Target, phage gp6-like head-tail connector protein: MYITLEQAKKHLLVDEDFRADDMYILDLIAVAEDSVSKHLDIALDELEVGGTLPPAIIHAMLLMIGNLYANREPVSYGTVVKIPYSYEYLIGLYRKYTIK

Starting antibody Fv, each chain numbered sequentially: VH: DVQLQESGPSLVKPSQTLSLTCSVTGDSISSDDWSWIRKFPGNRLEYMGYVDYSGKAEYNPSLKSRISITRDTSKNQYYLDLNSVTTEDTATYYCANRYGDYWGQGTLVTVSA VL: DIVLTQSPATLSVTPGNSVSLSCRASQSISYGLHWYQQKSHESPRLLIKYADMPESGIPSRFRGRGRGTRFRLSINSVETEDFGMYFCQQIKGSIYTFGGGTKLEIK

In silico complex, binder last:
């Protein structure tokens, strides 16, 4: 995974010793990875530089994790999580132009 | 520096209760969740269950009616009781925190007539 | 109930060669998988946590990867001290079950 549990917990302001949400946070990391890959229509390993992702992509993933963690209560008809504009901007830096 | 040490009998007769103690030093047992794991002859590991920081226990369904995991925070110890043992319960028993950071050395318990 | 299937059951290797061990989960466990090494007469040793994060002090020749249902542990250039049992463990459920293990032995 491109974001460690420790990095995510620091971003979420969750104490390292608080382990009750660990699997939920790991699930959010996986969601962020899938969302970026789908958004850019690319496998994440194709974005790798030195075994990691570009900082803008990492920060975009952390923004998504933070937003999902803050809104983690289920909403039966409003399951769509609004993504911050900064996420769209950061992801857009890596979107390849395609003429249709 | 957290250390775990198993203690108890090395030989138990069939139909009896197997009782083991894990003594924890270097931290309070109230600050973590604590588990029992056993290794059978033939190198198979079985996660038996744990007791959480609040004293609530969860058990492997395969053992549910025979197992009890409890703790004593004043002695900084937690315990395994396994009822109605058979020779199939012969194993090396380990104590460990739930998350796998700390392990005891293990104690071999043989169930034999 | 989450079942972990490890393969192969036994893997014979000459020191210096590289190997890969497999662990398959019966349902998605996300990154919720740990790898342990257990040598004869020792307690299990946590090698890799959360599928791909090495524990502190683990040699870099050990590498974990995978997510969901398929996981691998790679050992590059096996050393003589690496022989022993390897177990995967899932941490998605409330009870952290183990796979059946892979024995790594000298060829």
């Amino acid at each position: 995974m491109y974001i460690t549990l420790e990095q995510a917990k620091k971003h979420l302001l969750v104490d390292e010793d608080f382990r009750a949400d660990d699997m939920y946070i790991l699930d959010l990391i996986a969601v962020a990875e899938d969302s970026v890959s789908k958004h850019l229509d690319i496998a994440l390993d194709e974005l790798e530089v030195g075994g990691t992702l570009p900082p803008a992509i990492i920060h975009a993933m952390l923004l998504m994790i933070g937003n999902l963690y803050a809104n983690r209560e289920p909403v039966s008809y409003g399951t769509v999580v609004k993504i911050p504009y900064s996420y769209e901007y950061l992801i857009g830096l890596y979107r390849k132009y395609t003429i249709k | 520096d957290v250390q775990l040490q198993e203690s108890g009998p090395s030989l138990v007769k069939p139909s009896q209760t197997l009782s083991l103690t894990c003594s924890v030093t270097g931290d309070s047992i109230s600050s973590d969740d604590w588990s029992w794991i056993r290794k059978f002859p033939g190198n198979r590991l079985e996660y038996m269950g744990y007791v959480d920081y609040s004293g609530k226990a969860e058990y492997n369904p395969s053992l549910k009616s025979r197992i009890s995991i409890t703790r004593d925070t004043s002695k900084n110890q937690y315990y395994l009781d396994l009822n109605s043992v058979t020779t199939e319960d012969t194993a090396t028993y380990y104590c460990a925190n739930r998350y796998g950071d700390y392990w005891g050395q293990g104690t071999l318990v043989t169930v034999s007539a | 109930d989450i079942v972990l299937t490890q393969s192969p059951a036994t893997l014979s290797v000459t020191p210096g060669n590289s190997v890969s061990l497999s662990c398959r989960a019966s349902q998605s466990i996300s990154y919720g998988l740990h790898w342990y090494q257990q040598k004869s007469h020792e307690s299990p040793r946590l090698l890799i946590k959360y599928a791909d994060m090495p524990e502190s002090g683990i040699p870099s020749r050990f590498r974990g990867r995978g997510r969901g249902t398929r996981f691998r542990l790679s050992i590059n250039s096996v050393e003589t001290e690496d022989f022993g049992m390897y177990f995967c463990q899932q941490i998605k459920g409330s009870i952290y079950t183990f796979g059946g293990g892979t024995k790594l032995e000298i060829k």

All structures and binding outcomes here come from prediction, and none from measurement.

## Trial 1: light-chain Asp52

Methionine goes in place of light-chain Asp52, which rests against target Met1 and hydrogen-bonds to its backbone. If this mutation were made, binding would probably be compromised. Methionine still touches Met1, but its side chain cannot make the backbone bond, a likely reason. The starting design remains the incumbent.

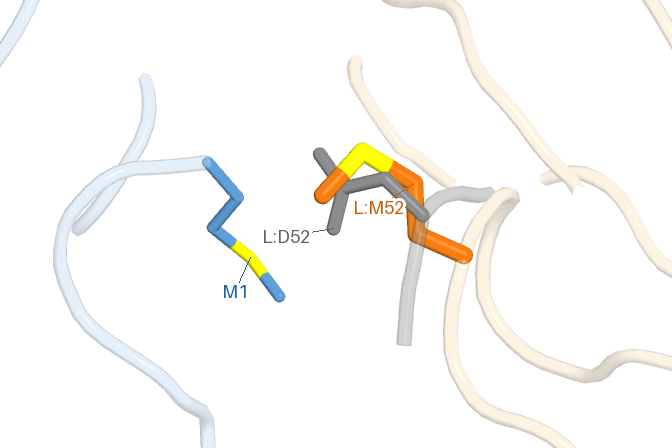
Methionine (orange) in place of light-chain Asp52 (gray), with target Met1 (blue). Throughout, dashed lines are the polar contacts of just the one model drawn; the text follows the consensus of the predictions, so the two can differ.

## Trial 2: light-chain Ser30

Arginine goes in place of light-chain Ser30, a hydrogen-bond partner of target Asp27. Predicted binding goes down. Arginine might seem a natural match for aspartate, but the model cannot place it reliably, so contacts offer no explanation.

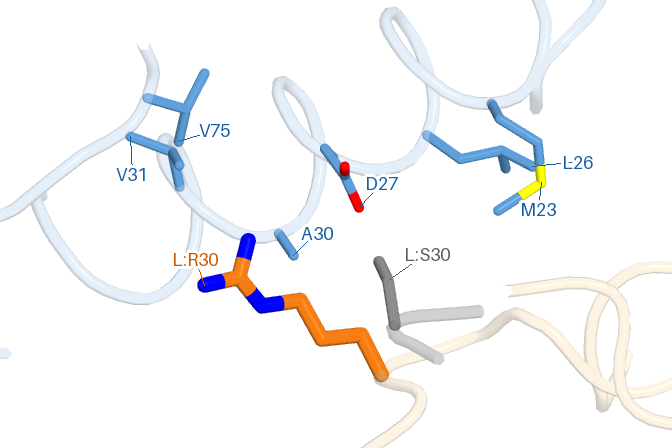
Arginine in place of light-chain Ser30, with target Asp27, Ala30 and Val31.

## Trial 3: light-chain Tyr31

Glutamate goes in place of light-chain Tyr31, which lies against target Met1, Ala30 and Glu33 and hydrogen-bonds to Glu33. Modelled binding, given this mutation, drops sharply. No dependable pose emerges. Plausibly, losing the ring and bringing negative charge toward Glu33 both hurt.

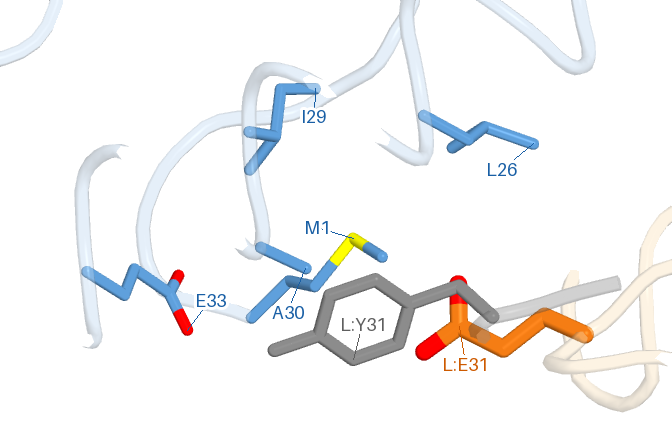
Glutamate in place of light-chain Tyr31, with target Met1, Ala30 and Glu33.

## Trial 4: light-chain Tyr31

Tryptophan goes in place of light-chain Tyr31, exchanging the phenol that bonds to target Glu33 for a larger ring. With this change, binding would probably be weakened. Tryptophan keeps the packing and also reaches target Ile29, but the Glu33 hydrogen bond disappears, as does the one from light-chain Ser30 to target Asp27. Extra surface apparently does not repay those losses.

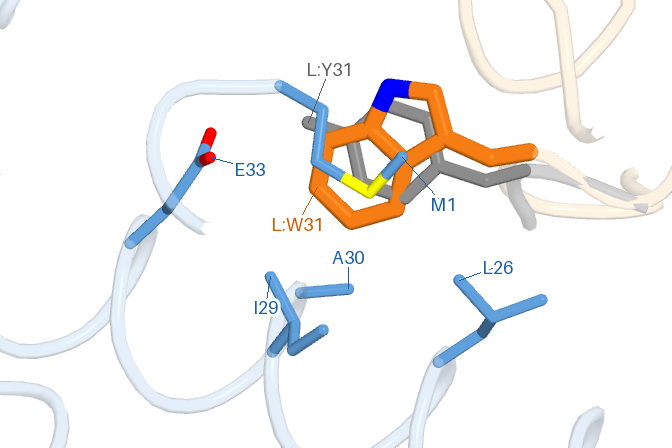
Tryptophan in place of light-chain Tyr31, with target Met1, Ile29, Ala30 and Glu33.

## Trial 5: light-chain Ile29

Leucine goes in place of light-chain Ile29, which only grazes target Met23. Computed binding more or less stays put. Leucine is just as peripheral. Light-chain Lys92 loses its hold on target Met23 and Asp27, and the contacts do not explain why that costs so little. The incumbent keeps isoleucine.

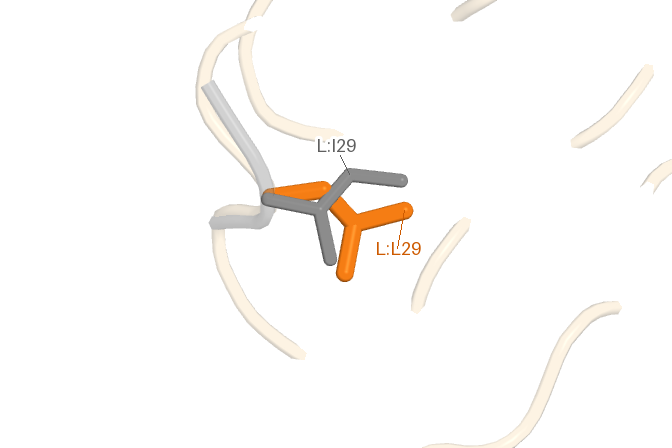
Leucine in place of light-chain Ile29, with no target residue near enough to draw.

## Trial 6: light-chain Tyr31

Methionine goes in place of light-chain Tyr31, whose ring covers target Met1 and Ala30 beside Glu33. Predicted binding drops steeply. The new geometry is uncertain, but the result suggests that a flexible hydrophobic chain cannot stand in for a flat ring bearing a hydroxyl.

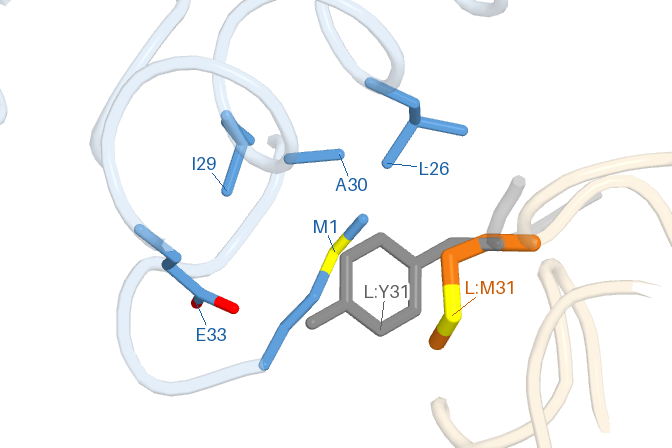
Methionine in place of light-chain Tyr31, with target Met1, Ala30 and Glu33.

## Trial 7: light-chain Tyr31

Lysine goes in place of light-chain Tyr31, the hydrogen-bond partner of target Glu33. If this swap were made, binding would probably be severely compromised. The model settles on no trustworthy arrangement, so there is no evidence of a salt bridge. Opposite charge alone seems a poor substitute for tyrosine's fit.

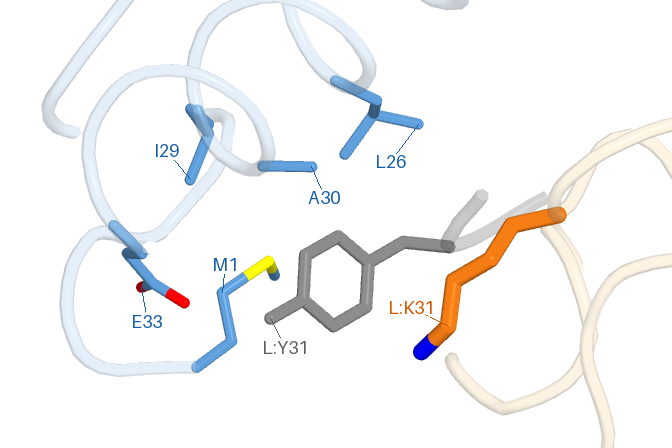
Lysine in place of light-chain Tyr31, with target Met1, Ala30 and Glu33.

## Trial 8: light-chain Ser30

Aspartate goes in place of light-chain Ser30, which bonds to target Asp27. What happens to predicted binding is that it goes far down. The pose is unreliable, though replacing a hydrogen-bond donor with a carboxylate beside Asp27 would be expected to cause repulsion.

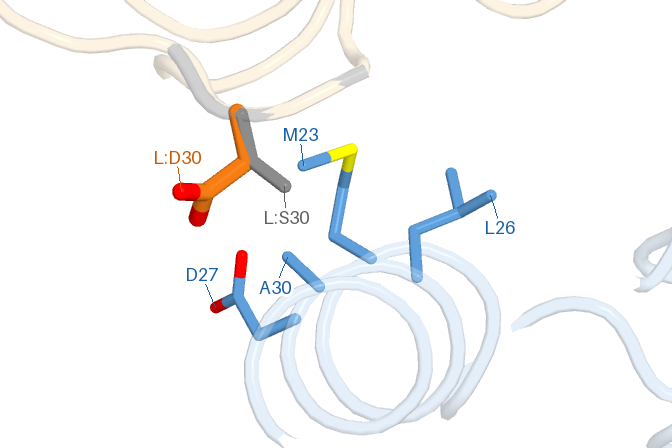
Aspartate in place of light-chain Ser30, overlaid on the earlier design's pose, with target Asp27 and Ala30.

## Trial 9: light-chain Tyr31

Arginine goes in place of light-chain Tyr31, which spans target Met1, Ala30 and Glu33. Computed binding, given arginine, drops. The new side chain leaves those partners for target Leu26. Light-chain Asp52 loses target Met1, and light-chain Lys49 approaches the similarly charged target Arg19. This rearrangement probably accounts for the decline.

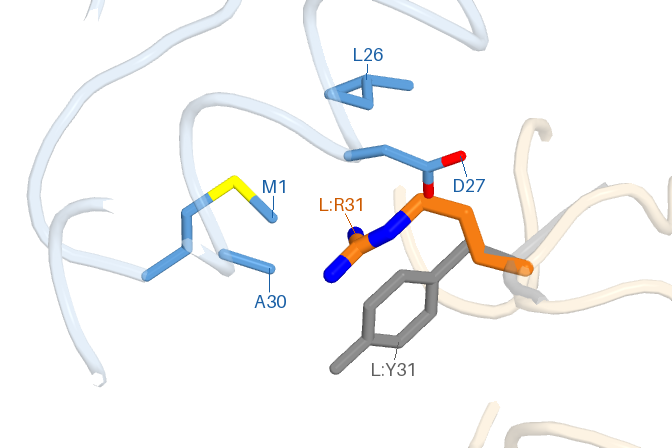
Arginine in place of light-chain Tyr31, the old binder overlaid on the new pose, with target Met1, Leu26 and Ala30.

## Trial 10: heavy-chain Asn97

Tryptophan goes in place of heavy-chain Asn97, which just brushes target Arg19. Binding would probably be largely untouched. Tryptophan finds no lasting partner on the target. Heavy-chain Arg98 now lies against Arg19, where added packing and charge repulsion may cancel. The starting design is still the incumbent.

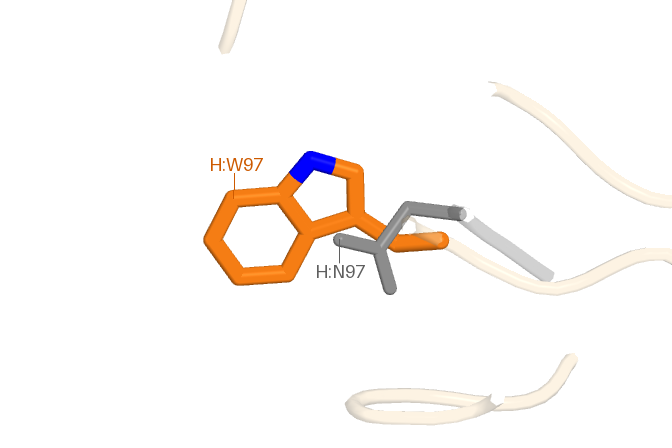
Tryptophan in place of heavy-chain Asn97, the old binder overlaid on the new pose, with no target residue in range.

## Trial 11: light-chain Ser30

Threonine goes in place of light-chain Ser30, whose contact is the hydrogen bond to target Asp27. Predicted binding goes up. Threonine preserves that bond and also presses against target Ala30. Its extra methyl group likely adds packing on the helix while the hydroxyl keeps its role. This variant becomes the incumbent.

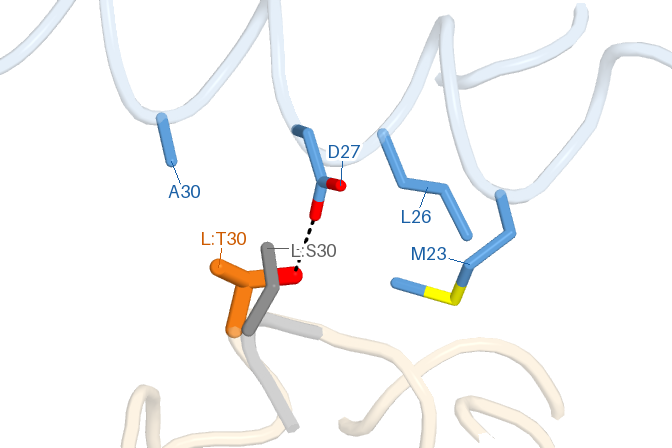
Threonine in place of light-chain Ser30, with target Asp27 and Ala30.

## Trial 12: light-chain Ile91

Tryptophan goes in place of light-chain Ile91, which sits against target Met23. Modelled binding, given this mutation, stays about level. Despite its size, tryptophan only skims Met23, and light-chain Lys92 loses that residue. Gains elsewhere, such as light-chain Tyr50 against target Asp22, may compensate. The mutation is not kept.

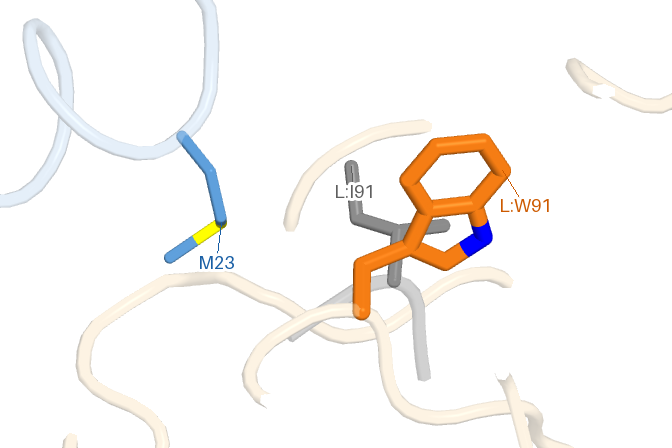
Tryptophan in place of light-chain Ile91, with target Met23.

## Trial 13: light-chain Thr30

Leucine goes in place of light-chain Thr30, which bonds to target Asp27 and touches Ala30. If this mutation were made, binding would probably suffer. Leucine contacts both residues but cannot supply the hydrogen bond. Together with the arginine and aspartate results, this points to a preference for a small hydroxyl side chain.

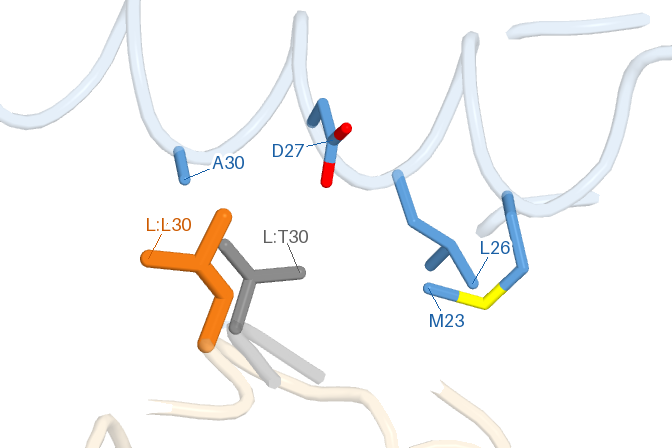
Leucine in place of light-chain Thr30, with target Asp27 and Ala30.

## Trial 14: light-chain Tyr50

Methionine goes in place of light-chain Tyr50, which in the incumbent contacts target Met1, Leu5 and Leu26 and hydrogen-bonds to Asp22. Expected binding essentially stays put. Methionine retains only the leucines, while light-chain Tyr31 gains target Leu26. Covering this hydrophobic patch may matter more than the hydrogen bond. Tyrosine stays.

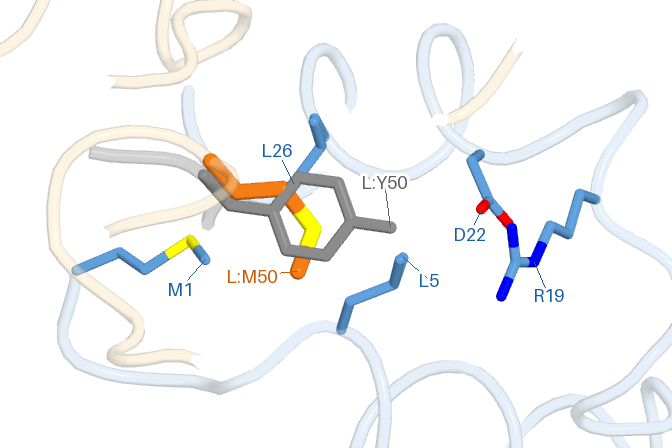
Methionine in place of light-chain Tyr50, with target Met1, Leu5, Asp22 and Leu26.

## Trial 15: light-chain Asp52

Phenylalanine goes in place of light-chain Asp52, the residue bonded to the backbone of target Met1. Predicted binding drops. The ring leans on Met1 without that bond, and light-chain Met53 loses target Thr4. Methionine at position 52 brings the same losses, suggesting that aspartate helps position this loop.

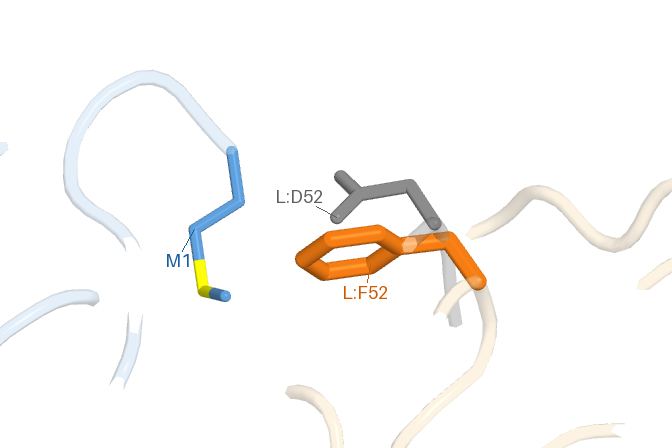
Phenylalanine in place of light-chain Asp52, with target Met1.

## Trial 16: light-chain Lys92

Arginine goes in place of light-chain Lys92, which lies along target Met23 and forms a salt bridge with Asp27. With this change, binding would probably be improved. Arginine keeps both interactions, and light-chain Tyr31 gains target Leu26. The broad guanidinium group may pair better with the carboxylate, though the contacts alone do not establish that. This variant, which also carries light-chain Thr30, becomes the incumbent.

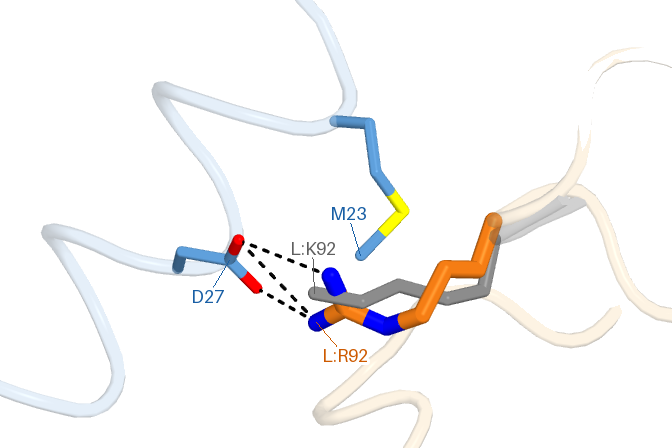
Arginine in place of light-chain Lys92, with target Met23 and Asp27.

## Trial 17: light-chain Ile91

Valine goes in place of light-chain Ile91, now in only glancing contact with target Met23 and Leu26. Computed binding goes down. Valine grazes Met23 alone, and among other shifts, light-chain Thr30 loses its packing against target Asp27 and Ala30. Shortening position 91 may therefore act indirectly, by changing how neighbouring loops sit. The incumbent stands.

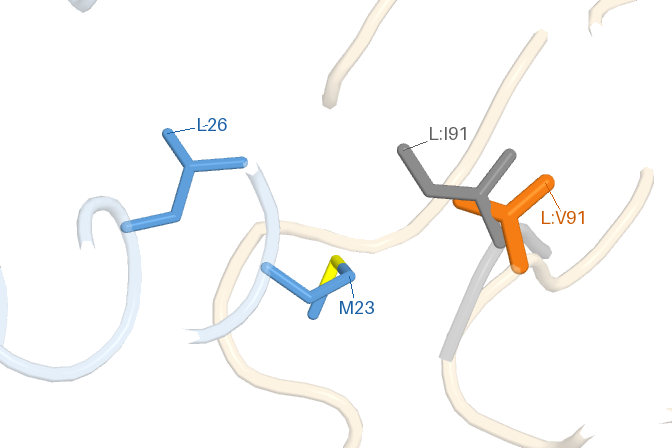
Valine in place of light-chain Ile91, with target Met23 and Leu26.

## Final design

The best design carries threonine in place of light-chain Ser30 and arginine in place of light-chain Lys92. It is predicted to bind far better than the start, with moderate confidence in the modelled interface.

Final sequence: VH: DVQLQESGPSLVKPSQTLSLTCSVTGDSISSDDWSWIRKFPGNRLEYMGYVDYSGKAEYNPSLKSRISITRDTSKNQYYLDLNSVTTEDTATYYCANRYGDYWGQGTLVTVSA VL: DIVLTQSPATLSVTPGNSVSLSCRASQSITYGLHWYQQKSHESPRLLIKYADMPESGIPSRFRGRGRGTRFRLSINSVETEDFGMYFCQQIRGSIYTFGGGTKLEIK

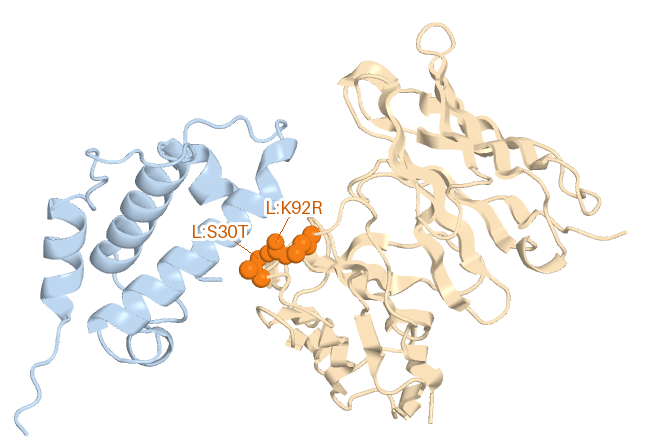
The final complex, target pale blue and binder pale orange, with light-chain Thr30 and Arg92 as orange spheres.

## What the target wants

The predictions favor a light chain that meets the acidic groups on the target's helix while covering the nonpolar surface between them. Target Asp27 is best served by light-chain Thr30, a small hydrogen-bond donor that also touches target Ala30, and light-chain Arg92, which adds a salt bridge and covers target Met23. Light-chain Tyr31 outperforms every replacement tried, combining ring packing with a hydrogen bond to target Glu33.

Light-chain position 52 favors aspartate, bonded to the target's Met1 backbone, while position 50 accepts tyrosine or methionine over target Leu5 and Leu26. Light-chain Arg67 pairs with target Glu33 and Asp34, and heavy-chain Tyr99 and Asp101 hold target Arg19, though no trial tests these residues.

On the light chain, the predictions argue against replacing Tyr31, putting a large or especially an acidic residue at 30, trading Asp52 for a hydrophobic residue, or shrinking Ile91 to valine. Adding bulk at light-chain 91 or heavy-chain 97 brings no predicted gain.